Q: The target is a DUF427 domain-containing protein.

Target sequence: MASQCLDKDIKIRPAQGRVHVIYDGAEIASSLNALELDEPGAPLRIYLPREDVQPGILEASETKTVCPYKGEASYYTLKTLTATGPDQAWYYPDPCPLVEPIRDYLAFWGDRIEYRRSDV

Starting minibinder sequence: DKLRERIIERFVEEAIKNNELKELLEFLKHLSNEDFAKGFKMFLERASKSQIEEFKELLRKSLGTSKDQELRNLIYEAVEEFGVSFSFH

Predicted structure:
Amino acid sequence: MASQCLDKDIKIRPAQGRVHVIYDGAEIASSLNALELDEPGAPLRIYLPREDVQPGILEASETKTVCPYKGEASYYTLKTLTATGPDQAWYYPDPCPLVEPIRDYLAFWGDRIEYRRSDV
Amino acid sequence: DKLRERIIERFVEEAIKNNELKELLEFLKHLSNEDFAKGFKMFLERASKSQIEEFKELLRKSLGTSKDQELRNLIYEAVEEFGVSFSFH
């Protein structure tokens, strides 16, 4: 792990219910195993297991960014039949220890992204 | 230089006074990374808590997927220096 994993009071917990991710009006992911990542100074983020994301809509991106609390993020471009969303999905293939539970889970953000919850 | 720093300081102070936070971010984005960081620290030192919270969201929208890791590091260093909690993600 990177030597710059700073401490922060990050909380990770199971999301309640089924989480749906909608991109440009179409559901691109649905999970009963999503995680909420509650980080001071950031919006609540929802991370979903990769297997719960629609196949064929994730295009590899060269973009990398480093967070001093979570580690290096890798990105995907969202590509659907109706839209392209550069770098609107990210994951941590080698996360800092504080956020190990979200290893390889995907979070989504940006234009045309909506999250919805439904009861189990 | 010192003239440039005074110009940045004045812009920051006027933006805070007039609550022109989007305009401030756009101004800072046209500067070198070093000068962005100076202006951002001036902002953190002078702005209200509510203005800081609003500016965090503006940073995420504008720079959340930026490939400029140097600038991202400088932003993280600034918020750590001023005891402000922030993350792009």
């Amino acid at each position: 792990m990177a030597s710059q994993c700073l401490d922060k009071d990050i909380k990770i917990r199971p999301a309640q219910g089924r989480v749906h991710v909608i991109y440009d009006g179409a559901e691109i992911a649905s999970s009963l195993n999503a995680l909420e990542l509650d980080e001071p100074g950031a919006p609540l983020r929802i991370y979903l297991p990769r297997e719960d994301v629609q196949p064929g809509i994730l295009e590899a991106s060269e973009t990398k960014t480093v967070c001093p609390y979570k580690g290096e993020a890798s990105y995907y471009t969202l590509k659907t039949l109706t839209a392209t969303g550069p770098d609107q999905a990210w994951y941590y293939p080698d996360p800092c220890p504080l956020v190990e539970p979200i290893r390889d889970y995907l979070a989504f953000w940006g234009d045309r992204i909506e999250y919805r919850r439904s009861d189990v | 230089d010192k003239l440039r720093e005074r110009i940045i300081e004045r812009f920051v102070e006027e933006a805070i006074k007039n609550n022109e936070l989007k305009e401030l971010l756009e101004f800072l984005k046209h500067l070198s990374n070093e000068d962005f960081a100076k202006g951002f620290k001036m902002f953190l030192e002078r702005a209200s808590k509510s203005q800081i919270e609003e500016f965090k969201e503006l940073l995420r929208k504008s720079l959340g997927t930026s490939k400029d890791q140097e600038l991202r590091n400088l932003i993280y260093e600034a918020v750590e220096e001023f005891g402000v909690s922030f993350s792009f993600h």

A: Every gain, loss or unchanged result here is a computational estimate, as is every structure; none is measured.

Q: The first mutant is Y76W. In the binder's fifth helix, Y76 rests against the target's C67, P68 and Y69. How does tryptophan fare?

A: It scores far below the starting design, which remains the running best. The model cannot place the mutant on the target with confidence, so there are no new contacts to interpret. The larger ring may not fit where tyrosine sits.

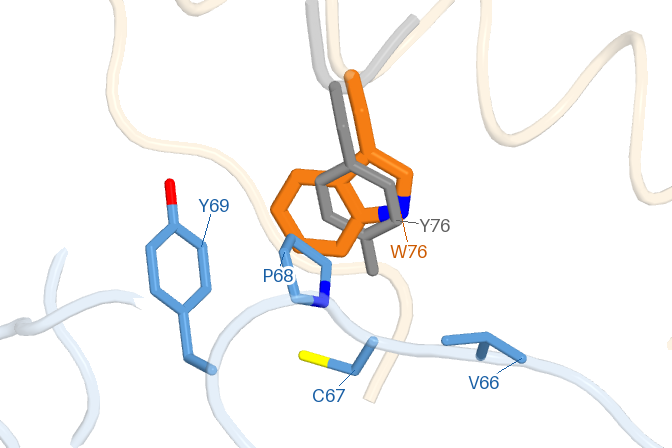
Y76W beside target V66, C67, P68 and Y69, with the old side chain gray, the new one orange and target residues blue. In every panel, a dashed line is a polar contact in that particular model; the text goes by what most predictions agree on, which may be fewer bonds.

Q: What about H89P, at the end of the binder's tail? Histidine hydrogen-bonds to target Y75, leans on target W90 and bonds through its backbone to target R45.

A: That is a predicted loss. Proline lies against target R45, W90 and W109 but makes no hydrogen bonds, and binder S87 loses its bond to target K70. Nonpolar contact seems a poor replacement for histidine's polar interactions.

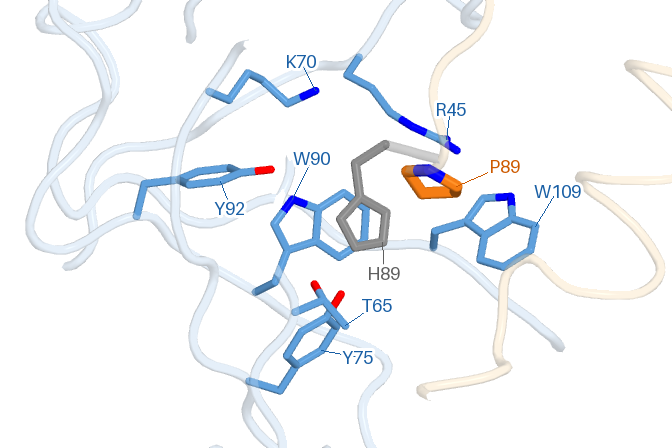
H89P among target R45, K70, Y75, W90 and W109.

Q: Next come E80I, S85Y and F86L together. E80, in helix 5, touches target L6 and hydrogen-bonds to target Y69. In the tail, S85 meets target P40, and the F86 backbone bonds to target K8.

A: By the model, this mutant is far less likely to bind, and it has no reliable placement. Isoleucine cannot hydrogen-bond to target Y69, which may matter, but the effects of the three substitutions cannot be separated.

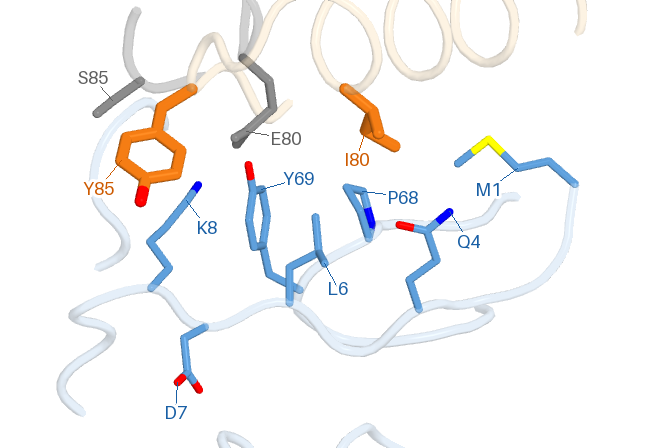
S85Y and E80I with target L6, K8, P68 and Y69.

Q: And K56T, E80L and F86Q? K56, in helix 4, only grazes target G41, while E80 contacts target L6 and Y69, and F86 bonds to target K8.

A: The predicted loss is large, with no trustworthy bound structure. This mutant also trades the binder's glutamate for a hydrophobic residue and removes its phenylalanine, so either change could be responsible, and K56T may contribute.

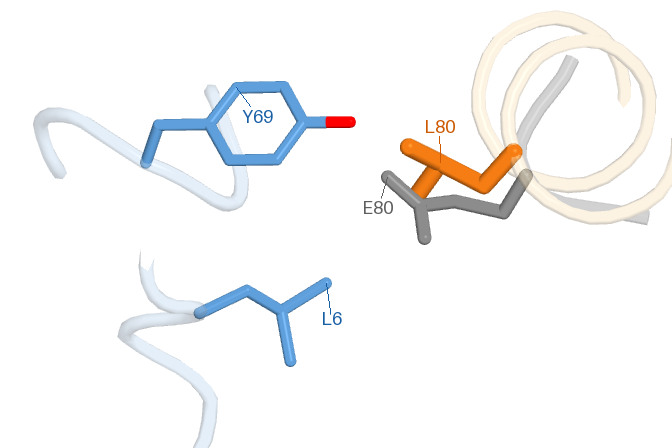
E80L laid onto the earlier design's pose, near target L6 and Y69.

Q: Binder K67 sits in a loop against target T63. What does K67R do?

A: It scores about level with the starting design and is not kept. Arginine preserves the contact with target T63 and adds a hydrogen bond to it. Either long, positive side chain appears to serve, and an extra hydrogen bond need not bring a gain.

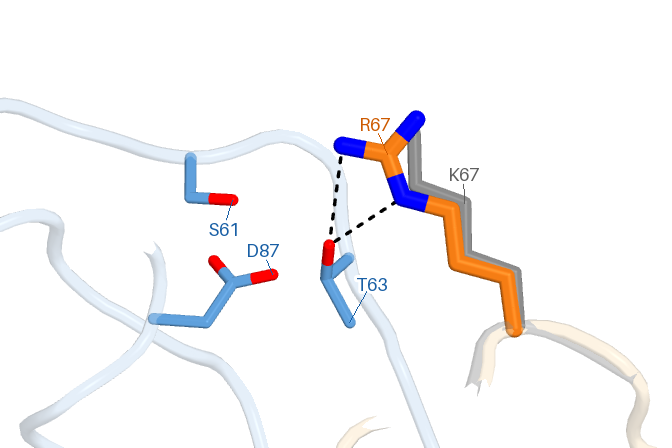
K67R next to target S61, T63 and D87.

Q: Suppose K56G, R60M and H89P are combined. K56 brushes target G41. R60, also in helix 4, hydrogen-bonds to that glycine's backbone and touches target P43, and H89 engages target R45, Y75 and W90.

A: The combination is predicted to diminish binding. G56 has no lasting contact, M60 lies against target A42 and P43 without the hydrogen bond, and P89 touches only target W90. The binder's backbone gains a bond from F88 to target K70 and loses the one from F86 to target K8. Since H89P is unfavorable alone, the other substitutions' share is unclear.

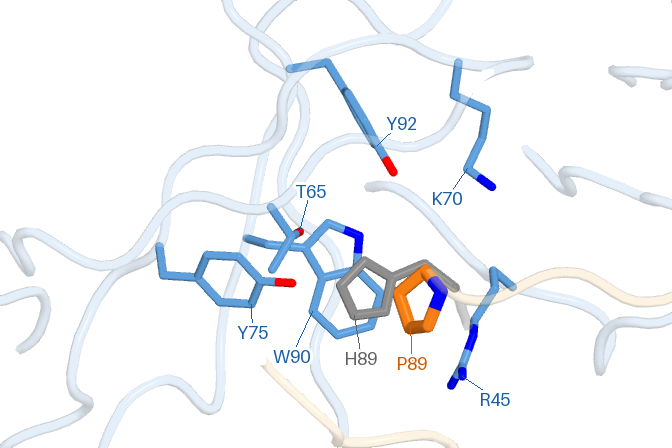
H89P in the triple mutant, with target R45, K70, Y75 and W90.

Q: How about H89N, replacing the same histidine that meets target R45, Y75 and W90?

A: It scores above the starting design and becomes the running best. Asparagine retains the hydrogen bond to target Y75 and the contact with target W90. Its backbone now bonds to target K70, while that of binder F88 picks up target R45. A compact polar side chain plausibly lets the tail settle while still reaching the tyrosine.

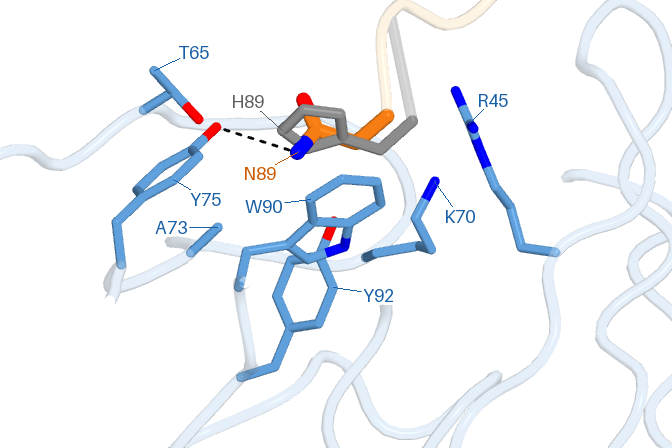
H89N surrounded by target R45, K70, Y75 and W90.

Q: With N89 in place, what comes of S66P, N73D and S85A? Loop residue S66 skims target T65, N73 in helix 5 just reaches target M1, and S85 rests on target P40.

A: They are predicted to boost binding, and all three join the running best. P66 nestles against target T63, T65, Y75 and D87, D73 meets target M1 more fully, and A85 stays on target P40. Proline may stiffen the loop and offer a useful nonpolar surface, though no substitution can be credited individually.

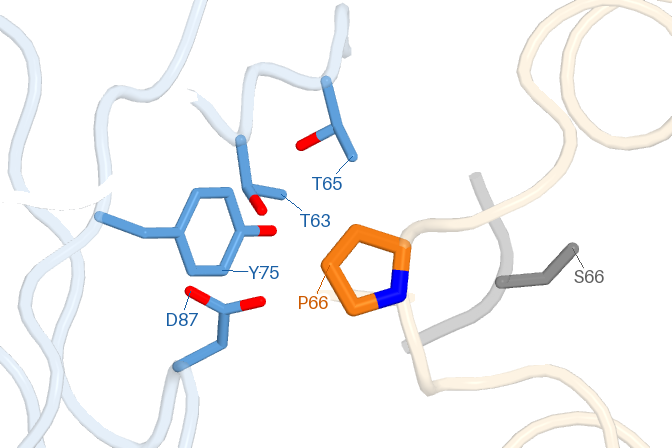
S66P facing target T63, T65, Y75 and D87.

Q: Now take R60L, Q69F and D73I. R60 touches target P43 and bonds to the backbone of target G41. Q69, in helix 5, lies along target T65 and V66, bonding to the latter's backbone, and D73 touches target M1.

A: This mutant falls far below the running best. L60 still touches target P43, and F69 target T65 and V66, but their hydrogen bonds are gone. I73 makes no persistent contact, and binder P66 leaves target T65. The target's exposed backbone probably needs polar partners, although the loss cannot be pinned on one position.

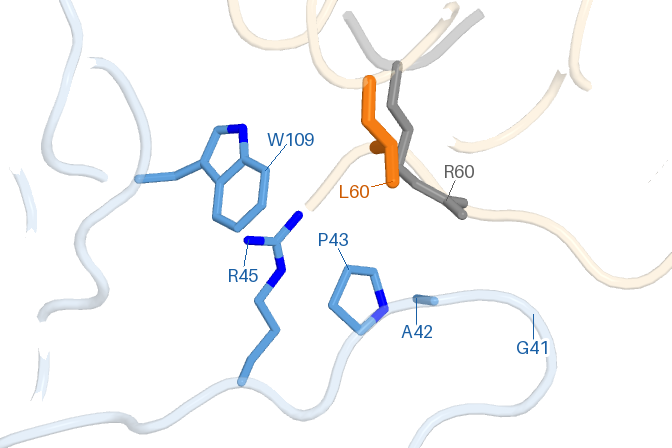
R60L alongside target G41, A42, P43, R45 and W109.

Q: What happens with Y76K, where the binder's tyrosine covers target C67, P68 and Y69?

A: Binding becomes much less likely by the model, which finds no convincing arrangement for the complex. A flexible, charged lysine presumably cannot supply the flat surface that a ring presents to the target's proline and tyrosine.

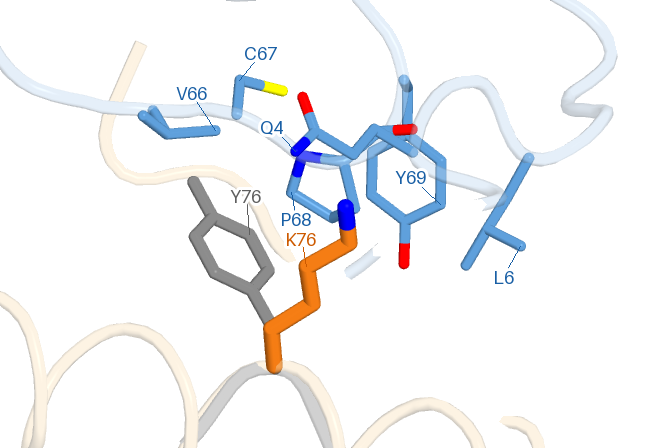
Y76K overlaid on the earlier design's pose, by target C67, P68 and Y69.

Q: Binder F86 contacts the target through a backbone hydrogen bond to K8. How does F86E do?

A: It brings a large predicted loss and leaves the binding position uncertain. A backbone bond does not explain this, since glutamate could make it too. Perhaps the phenylalanine ring helps hold the tail in shape, or a negative charge is unwelcome here.

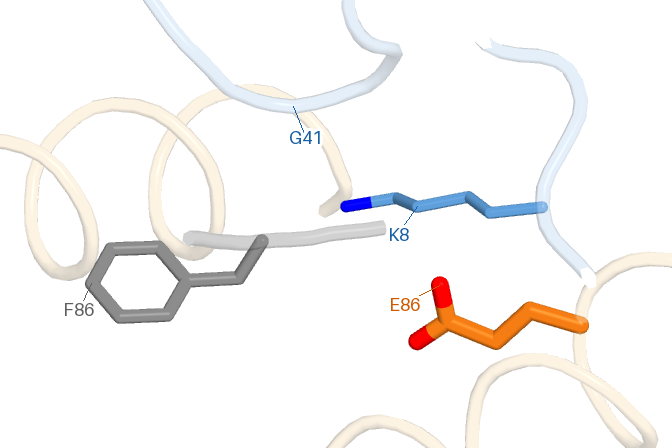
F86E placed on the earlier design's pose, with target K8 and G41.

Q: Consider K22E, A85D and N89P. K22, in helix 2, has no regular target contact, and A85 touches target P40. In the running best, N89 bonds to target Y75, rests on target W90 and has a backbone bond to target R45.

A: Together they score far below the running best. E22 stays out of contact, D85 still touches target P40, and P89 meets target R45 and W90 without hydrogen bonds. Binder P66 leaves target T63, T65 and Y75, binder K67 takes up target T63 and Y75, and binder R72 bonds to the backbone of target V66. Given H89P, proline is a likely contributor, but the new charges may also count.

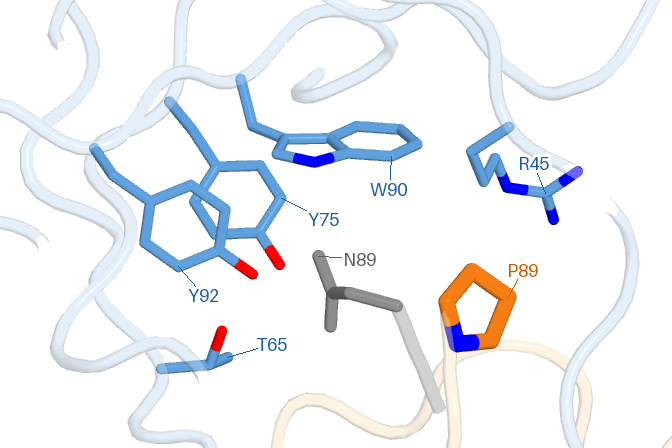
N89P in the triple mutant, near target R45, Y75 and W90.

Q: What of N89W, which puts tryptophan in place of the asparagine contacting target R45, Y75 and W90?

A: It is predicted to diminish binding sharply. W89 touches target T65 and W90 and bonds through its backbone to target K70, but the bond to target Y75 disappears. Binder F88 also loses its bond to target R45, and binder P66 its contact with target T65. The bulky ring likely displaces the tail from its polar partners.

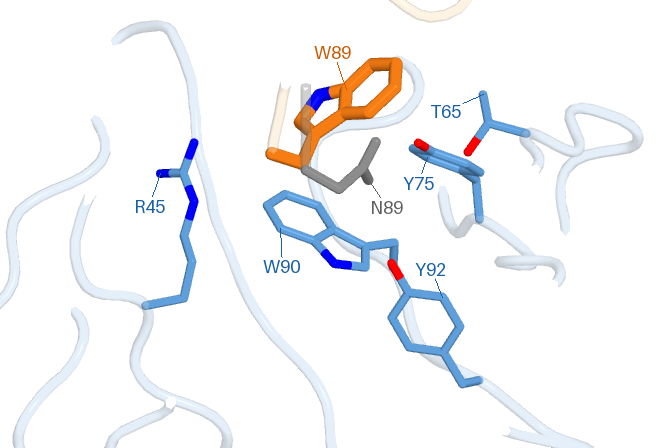
N89W amid target R45, T65, Y75, W90 and Y92.

Q: V79, in the binder's fifth helix, makes only glancing contact with target Y69. What does V79E give?

A: A large predicted loss, with no dependable model of the complex. So light a contact hardly accounts for that. A charge in a partly buried position could disturb the binder's own packing, but this is conjecture.

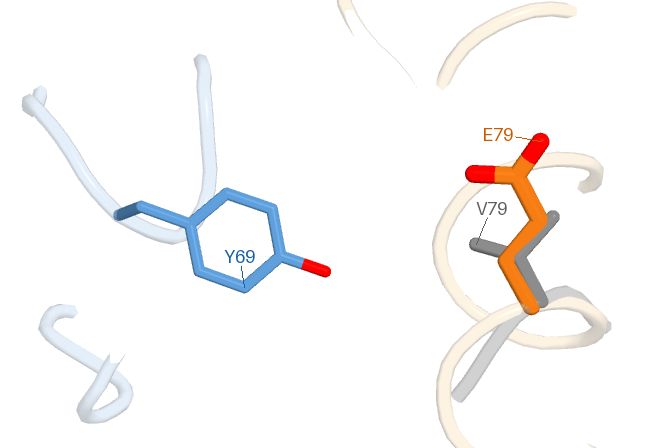
V79E superimposed on the earlier design's pose, beside target Y69.

Q: And N89P by itself, at the position that bonds to target R45 and Y75 and touches target W90?

A: The mutant scores far below the running best. Proline keeps only the contact with target W90, and binder F88 loses its backbone bond to target R45. Histidine and asparagine both bond to target Y75, whereas proline and tryptophan do not, which suggests that this bond matters.

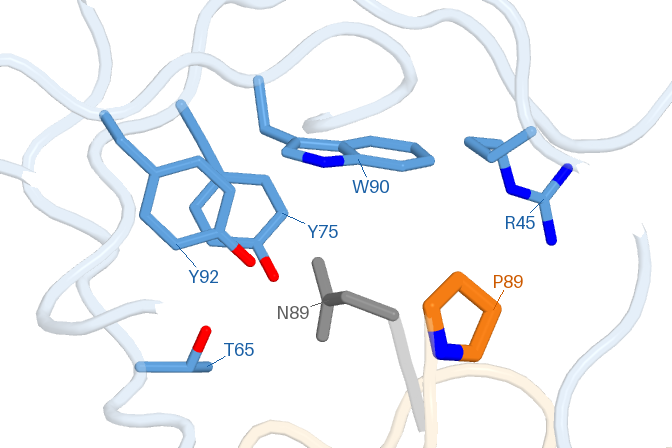
N89P alone, with target R45, T65, Y75, W90 and Y92.

Q: L63 lies in a binder loop and has no consistent contact with the target. How does L63K turn out?

A: It is a predicted gain and is carried into the running best. K63 makes no steady contact either, but its neighbors shift. Binder K61 now meets target W109, and binder K67 meets target T63 and Y75, while binder P66 withdraws from target T63, T65 and Y75. The benefit looks indirect, perhaps because a residue comfortable in water favors a different loop shape.

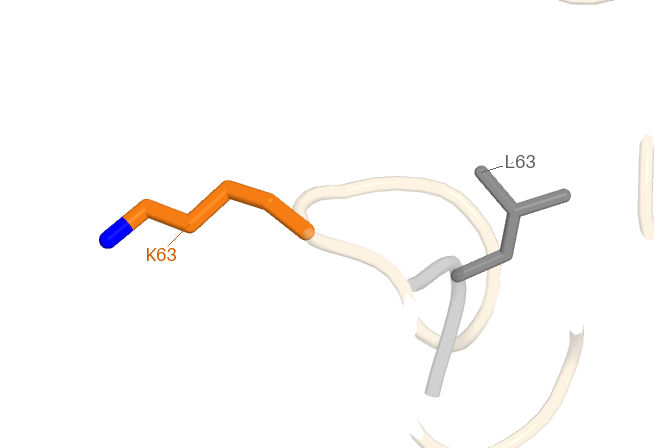
L63K with the old binder laid onto the new pose and no target residue close enough to be drawn.

Q: What does Y76I do, in place of the tyrosine lying against target C67, P68 and Y69?

A: By the model, the mutant is far less likely to bind, and its position on the target is unresolved. With tryptophan and lysine also disfavored, neither hydrophobicity nor an aromatic ring seems sufficient. The patch appears to suit tyrosine's particular size and shape.

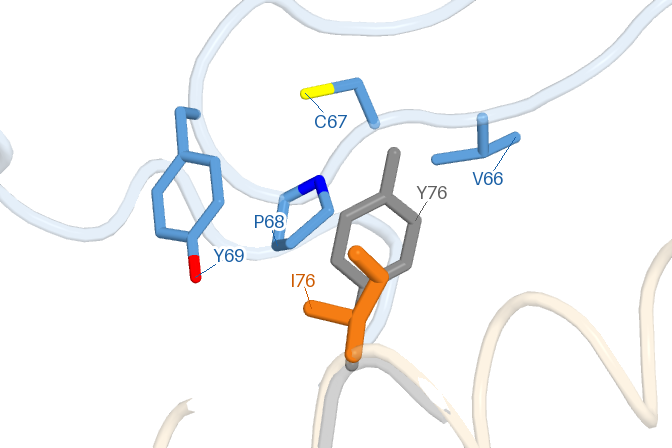
Y76I set onto the earlier design's pose, near target V66, C67, P68 and Y69.

Q: In the binder's tail, S87 hydrogen-bonds to target E39 and pairs backbone to backbone with target G41. What about S87Q?

A: It is predicted to diminish binding greatly. Glutamine keeps those bonds and presses against target E39, A42 and C67. However, binder Y76 loses contact with target C67 and Y69, and binder R72 loses its bond to the backbone of target V66. The longer side chain probably wedges helix 5 away from the target.

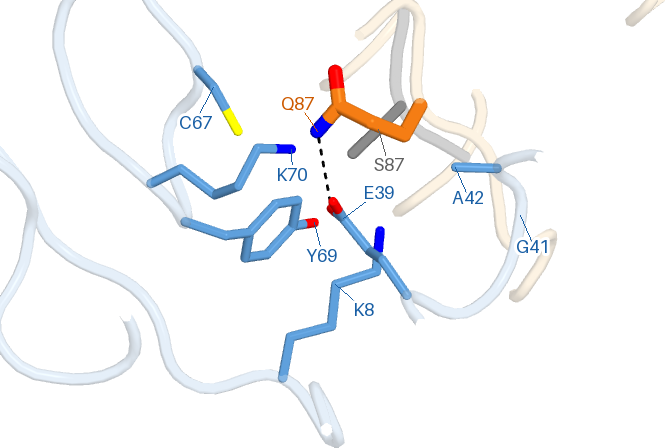
S87Q among target E39, G41, A42, C67 and Y69.

Q: Which design comes out best overall?

A: The one carrying L63K, S66P, N73D, S85A and H89N. It scores far above the start, and its interface is predicted with confidence.

Final sequence: DKLRERIIERFVEEAIKNNELKELLEFLKHLSNEDFAKGFKMFLERASKSQIEEFKELLRKSKGTPKDQELRDLIYEAVEEFGVAFSFN

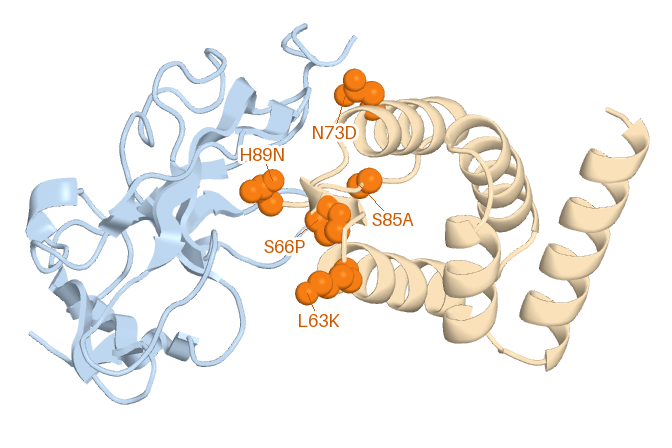
The whole final complex, with the target pale blue, the binder pale orange and side chains that differ from the start as orange spheres.

Q: So what does this target want from a binder?

A: The predictions favor tyrosine at binder position 76, against target C67, P68 and Y69, supported by long polar side chains. Binder Q69 and R72 bond to the backbone of target V66, binder R60 to that of target G41, and binder E80 to target Y69, though none of these is varied alone. Lysines at binder positions 61 and 67 add contact with target W109, T63 and Y75.

In the binder's tail, they favor phenylalanine at 86, a small serine at 87 for target E39 and G41, and a compact hydrogen-bonding residue, preferably asparagine, at 89 for target Y75 and W90. Away from direct contact, lysine is preferred to leucine at 63.

They argue against replacing binder Y76, putting glutamate at 79 or 86, lengthening 87, placing proline or tryptophan at 89, and trading several polar interface residues for hydrophobic ones at once.